User: Which surface of SdhE, the FAD assembly factor from Alphaproteobacteria, does this antibody Fv cover?

Target: MDARRRKLLFRANHRGFKEMDMMMGEFAGKHLDQMDEKALDEFERLLDTDDQDVYGWIIGREQEPEMLQGKVMDMLKAFDLPTHMKEKGLL

Starting binder: VH: QVQLVQSGAEVKKPGASVKVSCKASGYTLTHYDMNWMRQAPGQGLEWMGWIMTHHRLATYADKFQGRVTFTLDTSISTAYMELSRLRSDDTAVYYCARPGDYRSEEDSPKWGQGTLVTVSS VL: DVVMTQSPLSLPVTLGQPASISCRSSQSLVRGDGNNFLHWYLQKPGQSPQLLIYLASNRDWGVPDRFSGSGSGTDFTLKISRVEAEDVGVYYCMQDAHIPNTFGQGTKLEIK

Predicted starting complex, target first:
């Protein structure tokens, strides 16, 4: 794992509230190594965004703005957190 | 208007189970997570756990692990807390509570009115 | 578990006078965004708890400006500049920085 990915993984695991730590940290742990540079740029922009906004977009409370639409947001919305956690033995 | 309306008071014997309902209105149940707390008579508040309602992923305080289950029925906008193997020291008022994101009045935290569960022989 | 210690546990106050409640946590409540995940609730007699202050210092919607919160890390304070009759009840601090969420013991505010 290169330096950029290590930094993004650290940021994903150090969010404001616990739900975002879990959601973003586990997502990054699973997908970060397979992201190309465009996906990494998209993920980084989401990590730079307010946690309450991003969580609300992921769970469908609100629609993300067009500039933050993309493959990574789609992957976050589709991420099956309960199954992932069960498979890792974290539940 | 955002409301959480809980089921009515219950009297149970030791060893039984209780299932408290929490009906959400004025918002979509899966748009906010749900917390459960309790308060024994004359005592302070105790957190029992929460459920991430979108993911249906529950986290329980260790004290209740193995005795408590949180579930949802989104078709009727209702969250449930079930506590099993009741003891007399489970006598308390049980609360559901939705967190807020503090963006507006509608996004302020909301608590249900509470459900008294009395466990007595 | 993070222990939340409130002081005082009983607070008799004369109408119109200031009141101050302390809350100390056994661990830092700062998370990755720099916020302190410490909140203040009031439970009025016969009612559910209601939020007053979130993230240490922010008043919730509709909370009068005579209520203020301050502090960081492990030491927090709720202040009421002028106590009114409607302020009677039990005040709780609560942290949600660490699992499990934990409450202070409560401070009962009474008019003397």
């Amino acid at each position: 794992m290169d330096a950029r990915r290590r930094k993004l993984l650290f940021r994903a695991n150090h969010r404001g509230f616990k739900e975002m730590d879990m959601m973003m940290g586990e997502f990054a742990g699973k997908h970060l190594d397979q992201m190309d540079e465009k996906a990494l740029d998209e993920f980084e922009r989401l990590l730079d965004t307010d946690d309450q906004d991003v969580y609300g977009w992921i769970i469908g409370r609100e629609q993300e703005p067009e500039m933050l639409q993309g493959k990574v947001m789609d992957m976050l919305k589709a991420f099956d957190l309960p199954t992932h956690m069960k498979e890792k033995g974290l539940l | 208007q955002v409301q959480l309306v809980q089921s009515g008071a219950e009297v149970k014997k030791p060893g039984a189970s209780v299932k408290v309902s929490c009906k959400a209105s004025g918002y979509t149940l899966t748009h906010y997570d749900m917390n459960w707390m309790r308060q024994a008579p004359g005592q302070g508040l105790e957190w029992m756990g929460w459920i991430m309602t979108h993911h249906r992923l529950a986290t329980y305080a260790d004290k209740f692990q193995g005795r408590v289950t949180f579930t949802l029925d989104t078709s009727i906008s209702t969250a449930y807390m079930e506590l099993s193997r009741l003891r007399s020291d489970d006598t308390a008022v049980y609360y559901c509570a939705r967190p807020g994101d503090y963006r507006s009045e509608e996004d302020s935290p909301k608590w249900g009115q509470g459900t008294l569960v009395t466990v007595s022989s | 578990d993070v222990v939340m210690t409130q002081s005082p546990l009983s607070l008799p106050v004369t109408l119109g006078q200031p009141a101050s409640i302390s809350c100390r946590s056994s661990q830092s409540l700062v998370r990755g965004d720099g916020n302190n995940f410490l909140h203040w609730y009031l439970q009025k007699p016969g009612q559910s708890p209601q939020l007053l202050i979130y993230l240490a210092s922010n008043r919730d919607w509709g909370v009068p400006d005579r209520f203020s919160g301050s502090g960081s890390g492990t030491d927090f304070t709720l202040k009421i500049s002028r106590v009114e009759a409607e302020d009677v009840g039990v005040y709780y601090c609560m942290q949600d920085a660490h699992i499990p969420n934990t409450f202070g013991q409560g401070t009962k505010l009474e008019i003397k």

Reply: It covers the stretch from Arg15 to Asp21, a region running from Asp50 to Arg61, and a nonpolar patch around Leu81. All structures here are computed, so every effect on binding is a prediction rather than a measurement. HC and LC mark the binder's heavy and light chains, each numbered sequentially; residues without a chain label belong to the target.

User: HC Leu57, in CDR-H2, rests against Leu81, Pro82 and Leu91. Does the HC Leu57Phe mutant retain less affinity than the starting design?

Reply: Yes, it is predicted to retain less. The ring adds Met22 and Met85 as partners, but HC His55 loses Pro82. The extra bulk may displace that neighbour.

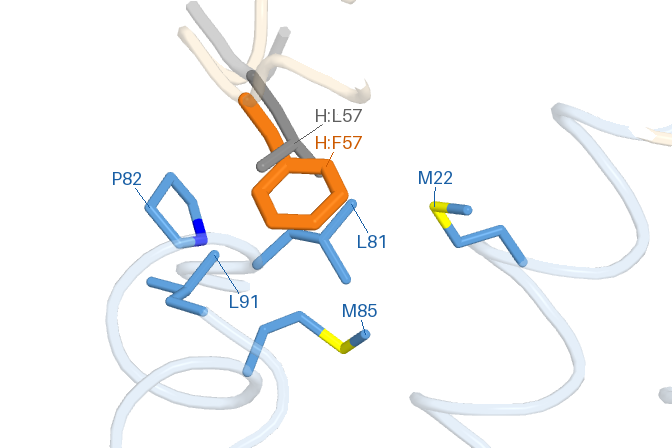
HC Leu57Phe, with the old side chain gray, the new one orange, and target Met22, Leu81, Pro82, Met85 and Leu91 blue. Here and below, any dashes link polar atoms that lie close in one sampled model; a bond that most other predictions lack is treated as absent in the text.

User: HC His31, in CDR-H1, hydrogen-bonds with Gly60 and Arg61, and HC His54, in CDR-H2, with the Ile59 backbone. Will HC His31Asp + HC His54Ile let the binder engage more strongly?

Reply: No, far less strongly, by prediction. The mutant cannot be placed reliably on the target, so its contacts offer no explanation.

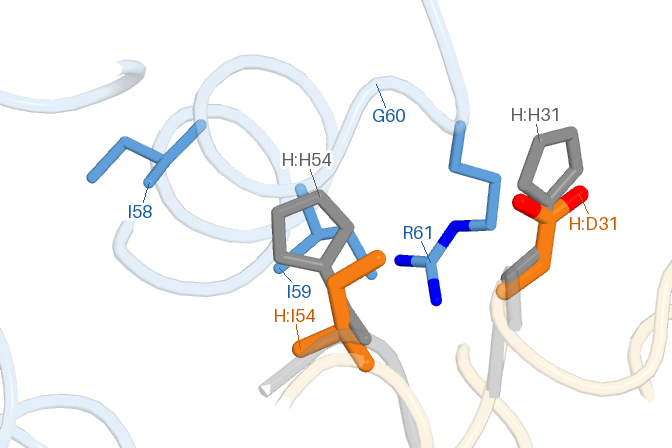
HC His31Asp + HC His54Ile beside target Ile58 through Arg61.

User: LC Asp33, in CDR-L1, touches Gly16. Is binding lost with LC Asp33Gly?

Reply: Yes, predicted binding declines sharply. Glycine makes no lasting contact, LC Gly32 loses its backbone hydrogen bond to Arg15, and HC Asp101 leaves Gln52. The light-chain loop may need aspartate to hold its shape.

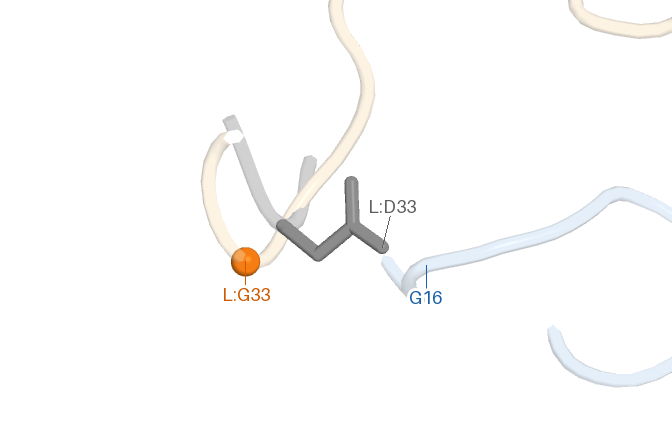
LC Asp33Gly beside target Gly16.

User: If LC Asp33Leu went in at that same Gly16 contact, would the complex be more or less stable?

Reply: Much less stable in the model. Leucine finds no consistent partner, and LC Arg31 loses hold of Gly16 and Lys18. Nonpolar bulk apparently cannot support the loop either.

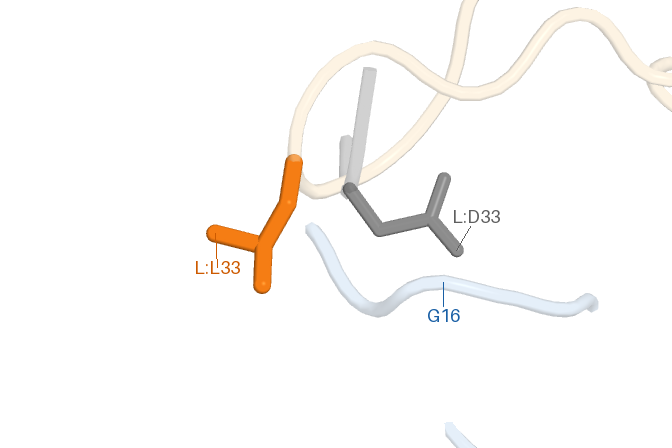
LC Asp33Leu beside target Gly16.

User: Back at the Gly60 and Arg61 contact, does HC His31Asp alone leave affinity intact?

Reply: No, predicted affinity drops, though less than when paired with HC His54Ile. Aspartate keeps Arg61 but loses Gly60, suggesting that histidine's fit matters more than a charge complementary to arginine.

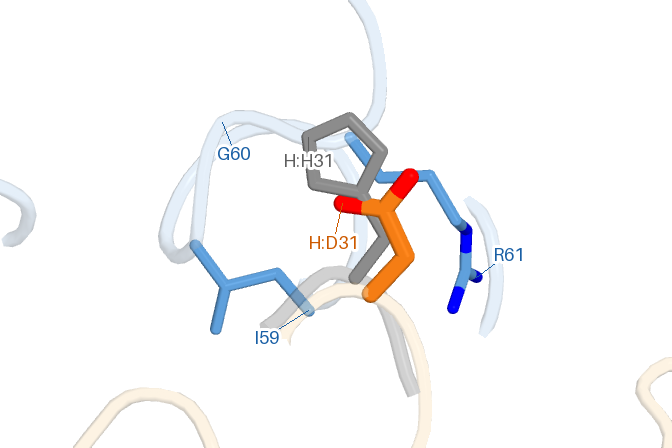
HC His31Asp beside target Ile59, Gly60 and Arg61.

User: HC His55, in CDR-H2, lies against Leu81 and Pro82. Does the HC His55Phe mutant retain less affinity than the starting design?

Reply: No, it is predicted to hold more and becomes the best design so far. Phenylalanine keeps both partners and reaches Met23, although HC Asp33 stops packing against Tyr55. A nonpolar ring probably suits this greasy patch better than polar histidine.

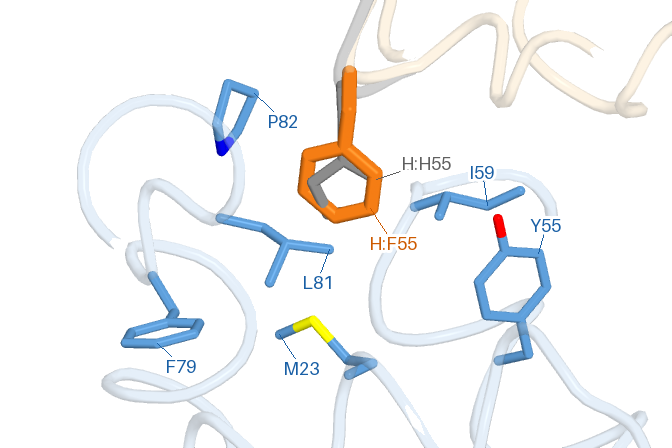
HC His55Phe among target Met23, Phe79, Leu81 and Pro82.

User: In CDR-H2, HC Met52 touches Glu19, Tyr55 and Leu81, while HC His54 bonds to Ile59. Will adding HC Met52Glu + HC His54Phe strengthen engagement?

Reply: No, computed engagement is far weaker, and no trustworthy binding arrangement emerges. Glutamate might repel Glu19, and a phenyl ring cannot supply histidine's hydrogen bond, but neither swap is tested alone.

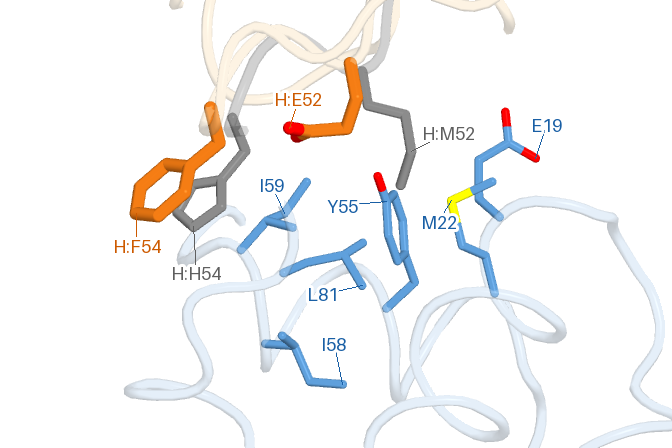
HC Met52Glu + HC His54Phe overlaid on the earlier design's pose, near target Glu19, Tyr55, Ile59 and Leu81.

User: LC Arg31, in CDR-L1, forms a salt bridge with Asp21 and bonds to the Gly16 backbone. Both it and LC Ile99, in CDR-L3, touch Lys18. Is binding lost with LC Arg31Leu + LC Ile99Gln?

Reply: Yes, modelled binding declines steeply. Glutamine still meets Lys18, but leucine only rests on Gly16, and the bonds from LC Gly32 to Arg15 and HC His54 to Ile59 disappear. Losing arginine's polar contacts is a plausible cause, though the swaps cannot be separated.

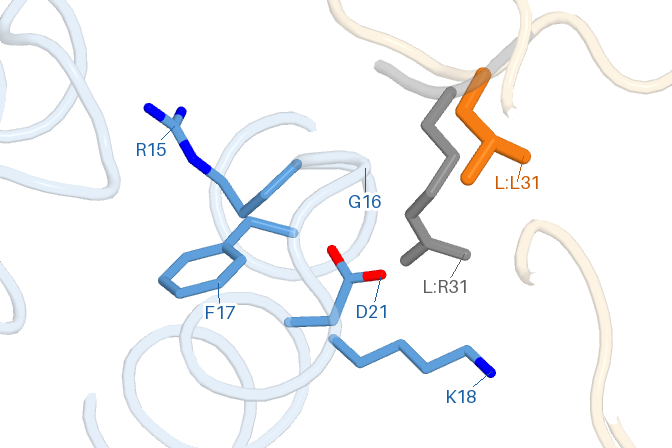
LC Arg31Leu beside target Gly16, Lys18 and Asp21.

User: HC His31 now lies against Arg61 and bonds to it through the backbone. With HC His31Glu, would the complex be more or less stable?

Reply: Less stable, by prediction. Glutamate keeps both interactions, so contacts do not explain the drop. Neither acid improves on histidine here.

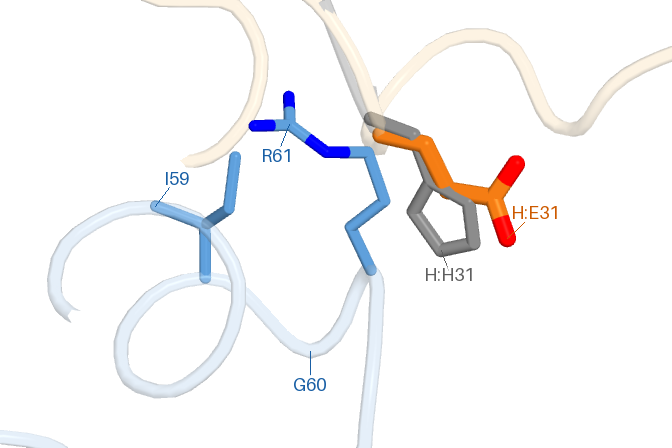
HC His31Glu beside target Ile59, Gly60 and Arg61.

User: HC Asp101, in CDR-H3, touches Gln52 and forms a salt bridge with Arg61. Does HC Asp101Tyr leave affinity intact?

Reply: Yes, predicted affinity is about the same, and the swap is not kept. Tyrosine lies against both residues, while HC Arg103 trades Glu62 for Asp50. Packing may make up for the missing salt bridge.

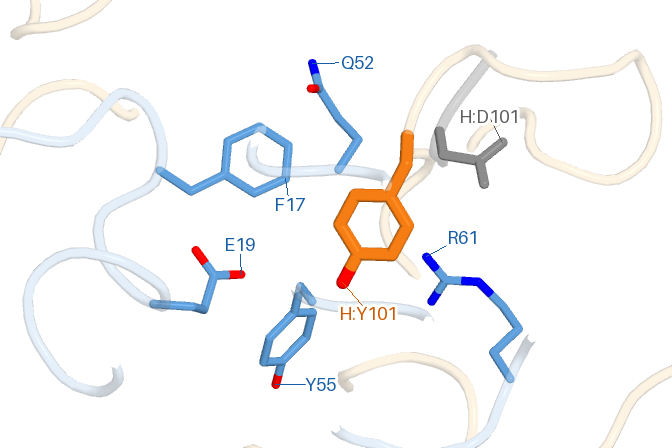
HC Asp101Tyr near target Gln52, Tyr55 and Arg61.

User: Alongside that same HC Asp101, HC Arg103 pairs with Asp53 and Glu62. Does the HC Asp101Val + HC Arg103Lys mutant retain less affinity than the best design so far?

Reply: No, it is expected to hold more, and both swaps carry forward. Valine sits against Gln52 and Arg61, while lysine pairs with Asp53. Compact packing beside a retained positive charge may suit this surface, but neither swap can take sole credit.

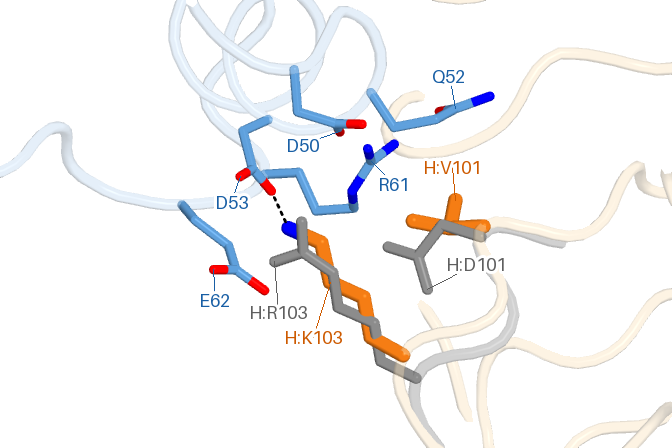
HC Asp101Val + HC Arg103Lys near target Asp50, Gln52, Asp53, Arg61 and Glu62.

User: HC His54 bonds to the Ile59 backbone, and HC Val101 touches Gln52 and Arg61. Will HC His54Met + HC Val101Tyr let the binder engage more strongly?

Reply: No, much less strongly in the model. Both positions keep their partners and HC Phe55 gains Ile59, but methionine lacks the hydrogen bond. Since tyrosine is tolerated in the earlier background, that missing bond is the likelier, though unproven, cause.

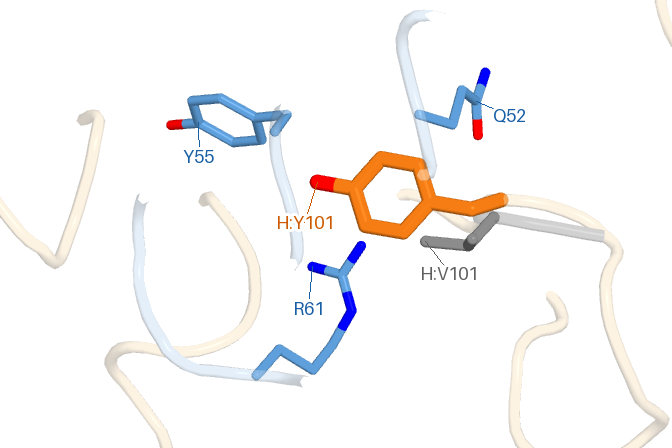
HC Val101Tyr near target Gln52, Tyr55 and Arg61.

User: LC Asp33 touches Gly16 and sits near Asp51, another negative charge. Is binding lost with LC Asp33Gln?

Reply: Yes, predicted binding declines. Glutamine keeps Gly16 and adds hydrogen bonds to Thr49 and Asp51, while LC Arg31 shifts its bond from Gly16 to Arg15. Aspartate's possible role in shaping the loop may outweigh the added bonds.

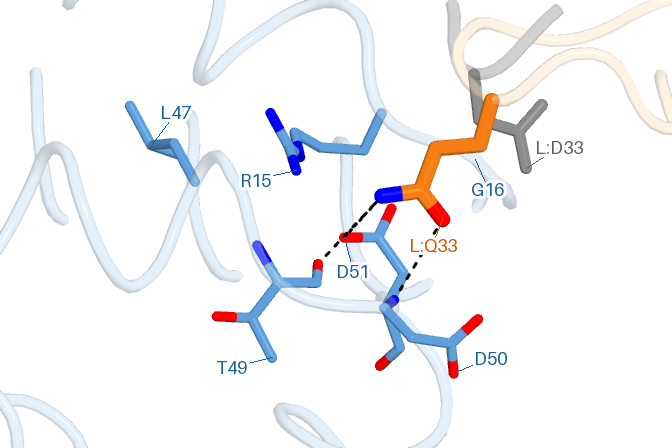
LC Asp33Gln near target Arg15, Gly16, Thr49 and Asp51.

User: HC His31 meets Gly60 and Arg61, and HC Met52 meets Glu19, Tyr55 and Leu81. If HC His31Ile + HC Met52Tyr went in, would the complex be more or less stable?

Reply: Far less stable, as computed. Tyrosine adds Met22 and a bond to the Glu19 backbone, but isoleucine loses Gly60, HC Tyr32 leaves Arg61, and HC His54 no longer bonds to Ile59. Together the swaps seem to loosen that edge of the interface.

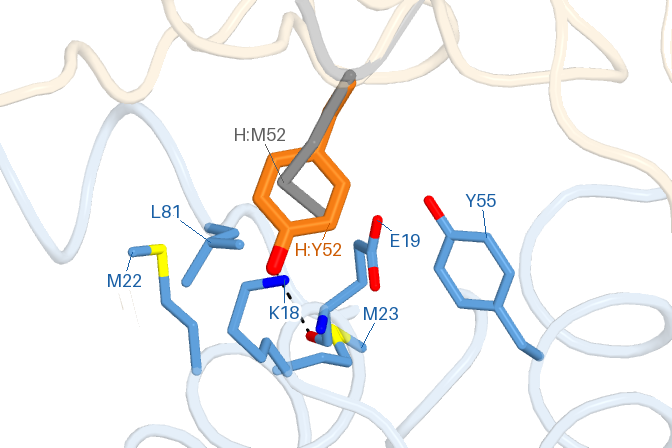
HC Met52Tyr among target Glu19, Met22, Tyr55 and Leu81.

User: LC Phe37, in CDR-L1, covers Gly16 and Phe17. Does LC Phe37Arg leave affinity intact?

Reply: No, predicted affinity actually increases, so the swap stays. Arginine touches only Phe17. LC Arg31 loses Lys18 but bonds to the Arg15 backbone, HC Asp33 settles against Tyr55 again, and LC Asp33 is no longer close to Asp51. The gain may reflect a rearranged loop with less charge repulsion.

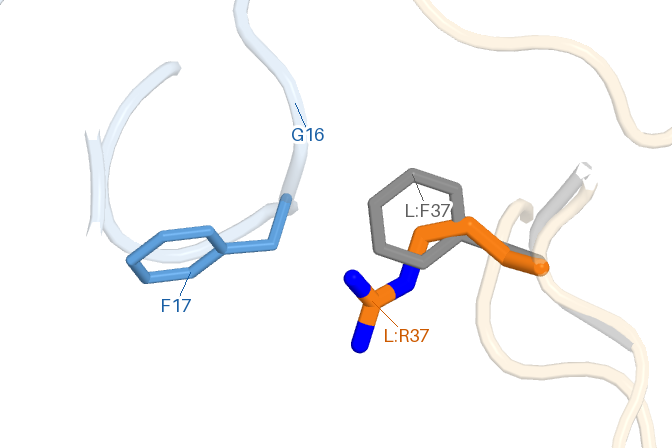
LC Phe37Arg beside target Gly16 and Phe17.

User: Which design is best overall?

Reply: The one carrying HC His55Phe + HC Asp101Val + HC Arg103Lys + LC Phe37Arg, which is predicted to bind far better than the start, with a confidently modelled interface.

Final binder: VH: QVQLVQSGAEVKKPGASVKVSCKASGYTLTHYDMNWMRQAPGQGLEWMGWIMTHFRLATYADKFQGRVTFTLDTSISTAYMELSRLRSDDTAVYYCARPGVYKSEEDSPKWGQGTLVTVSS VL: DVVMTQSPLSLPVTLGQPASISCRSSQSLVRGDGNNRLHWYLQKPGQSPQLLIYLASNRDWGVPDRFSGSGSGTDFTLKISRVEAEDVGVYYCMQDAHIPNTFGQGTKLEIK

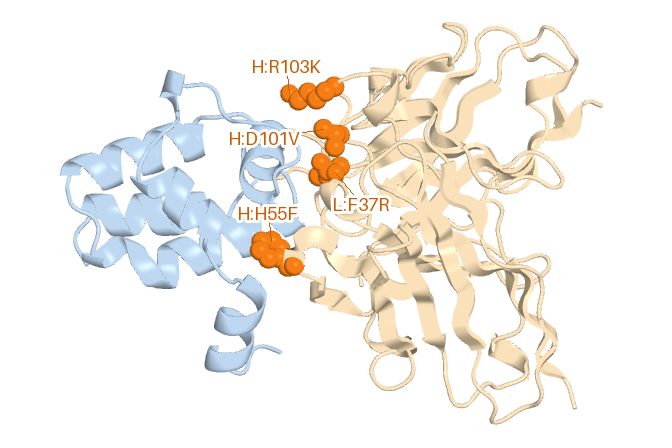
The whole final complex, with the target pale blue, the binder pale orange, and side chains that differ from the start as orange spheres.

User: What does this target want from a binder?

Reply: The predictions favor a nonpolar ring at HC 55 against Met23, Leu81 and Pro82, flanked by HC Met52 and HC Leu57. They favor histidines at HC 31 and HC 54 for hydrogen bonds along Ile59 to Arg61. In CDR-H3, compact valine at HC 101 does well together with lysine at HC 103, which faces Asp50 and Asp53. Over Arg15 to Asp21, they favor LC Arg31 with its salt bridge, aspartate at LC 33 and arginine at LC 37.

They argue against acids at HC 31, phenylalanine at HC 57 and replacing LC Asp33. Changing HC Met52, HC His54 or LC Arg31 also looks risky, although that evidence comes only from paired swaps. On this surface, added contacts tend not to improve predicted binding when they disturb those their neighbours already make.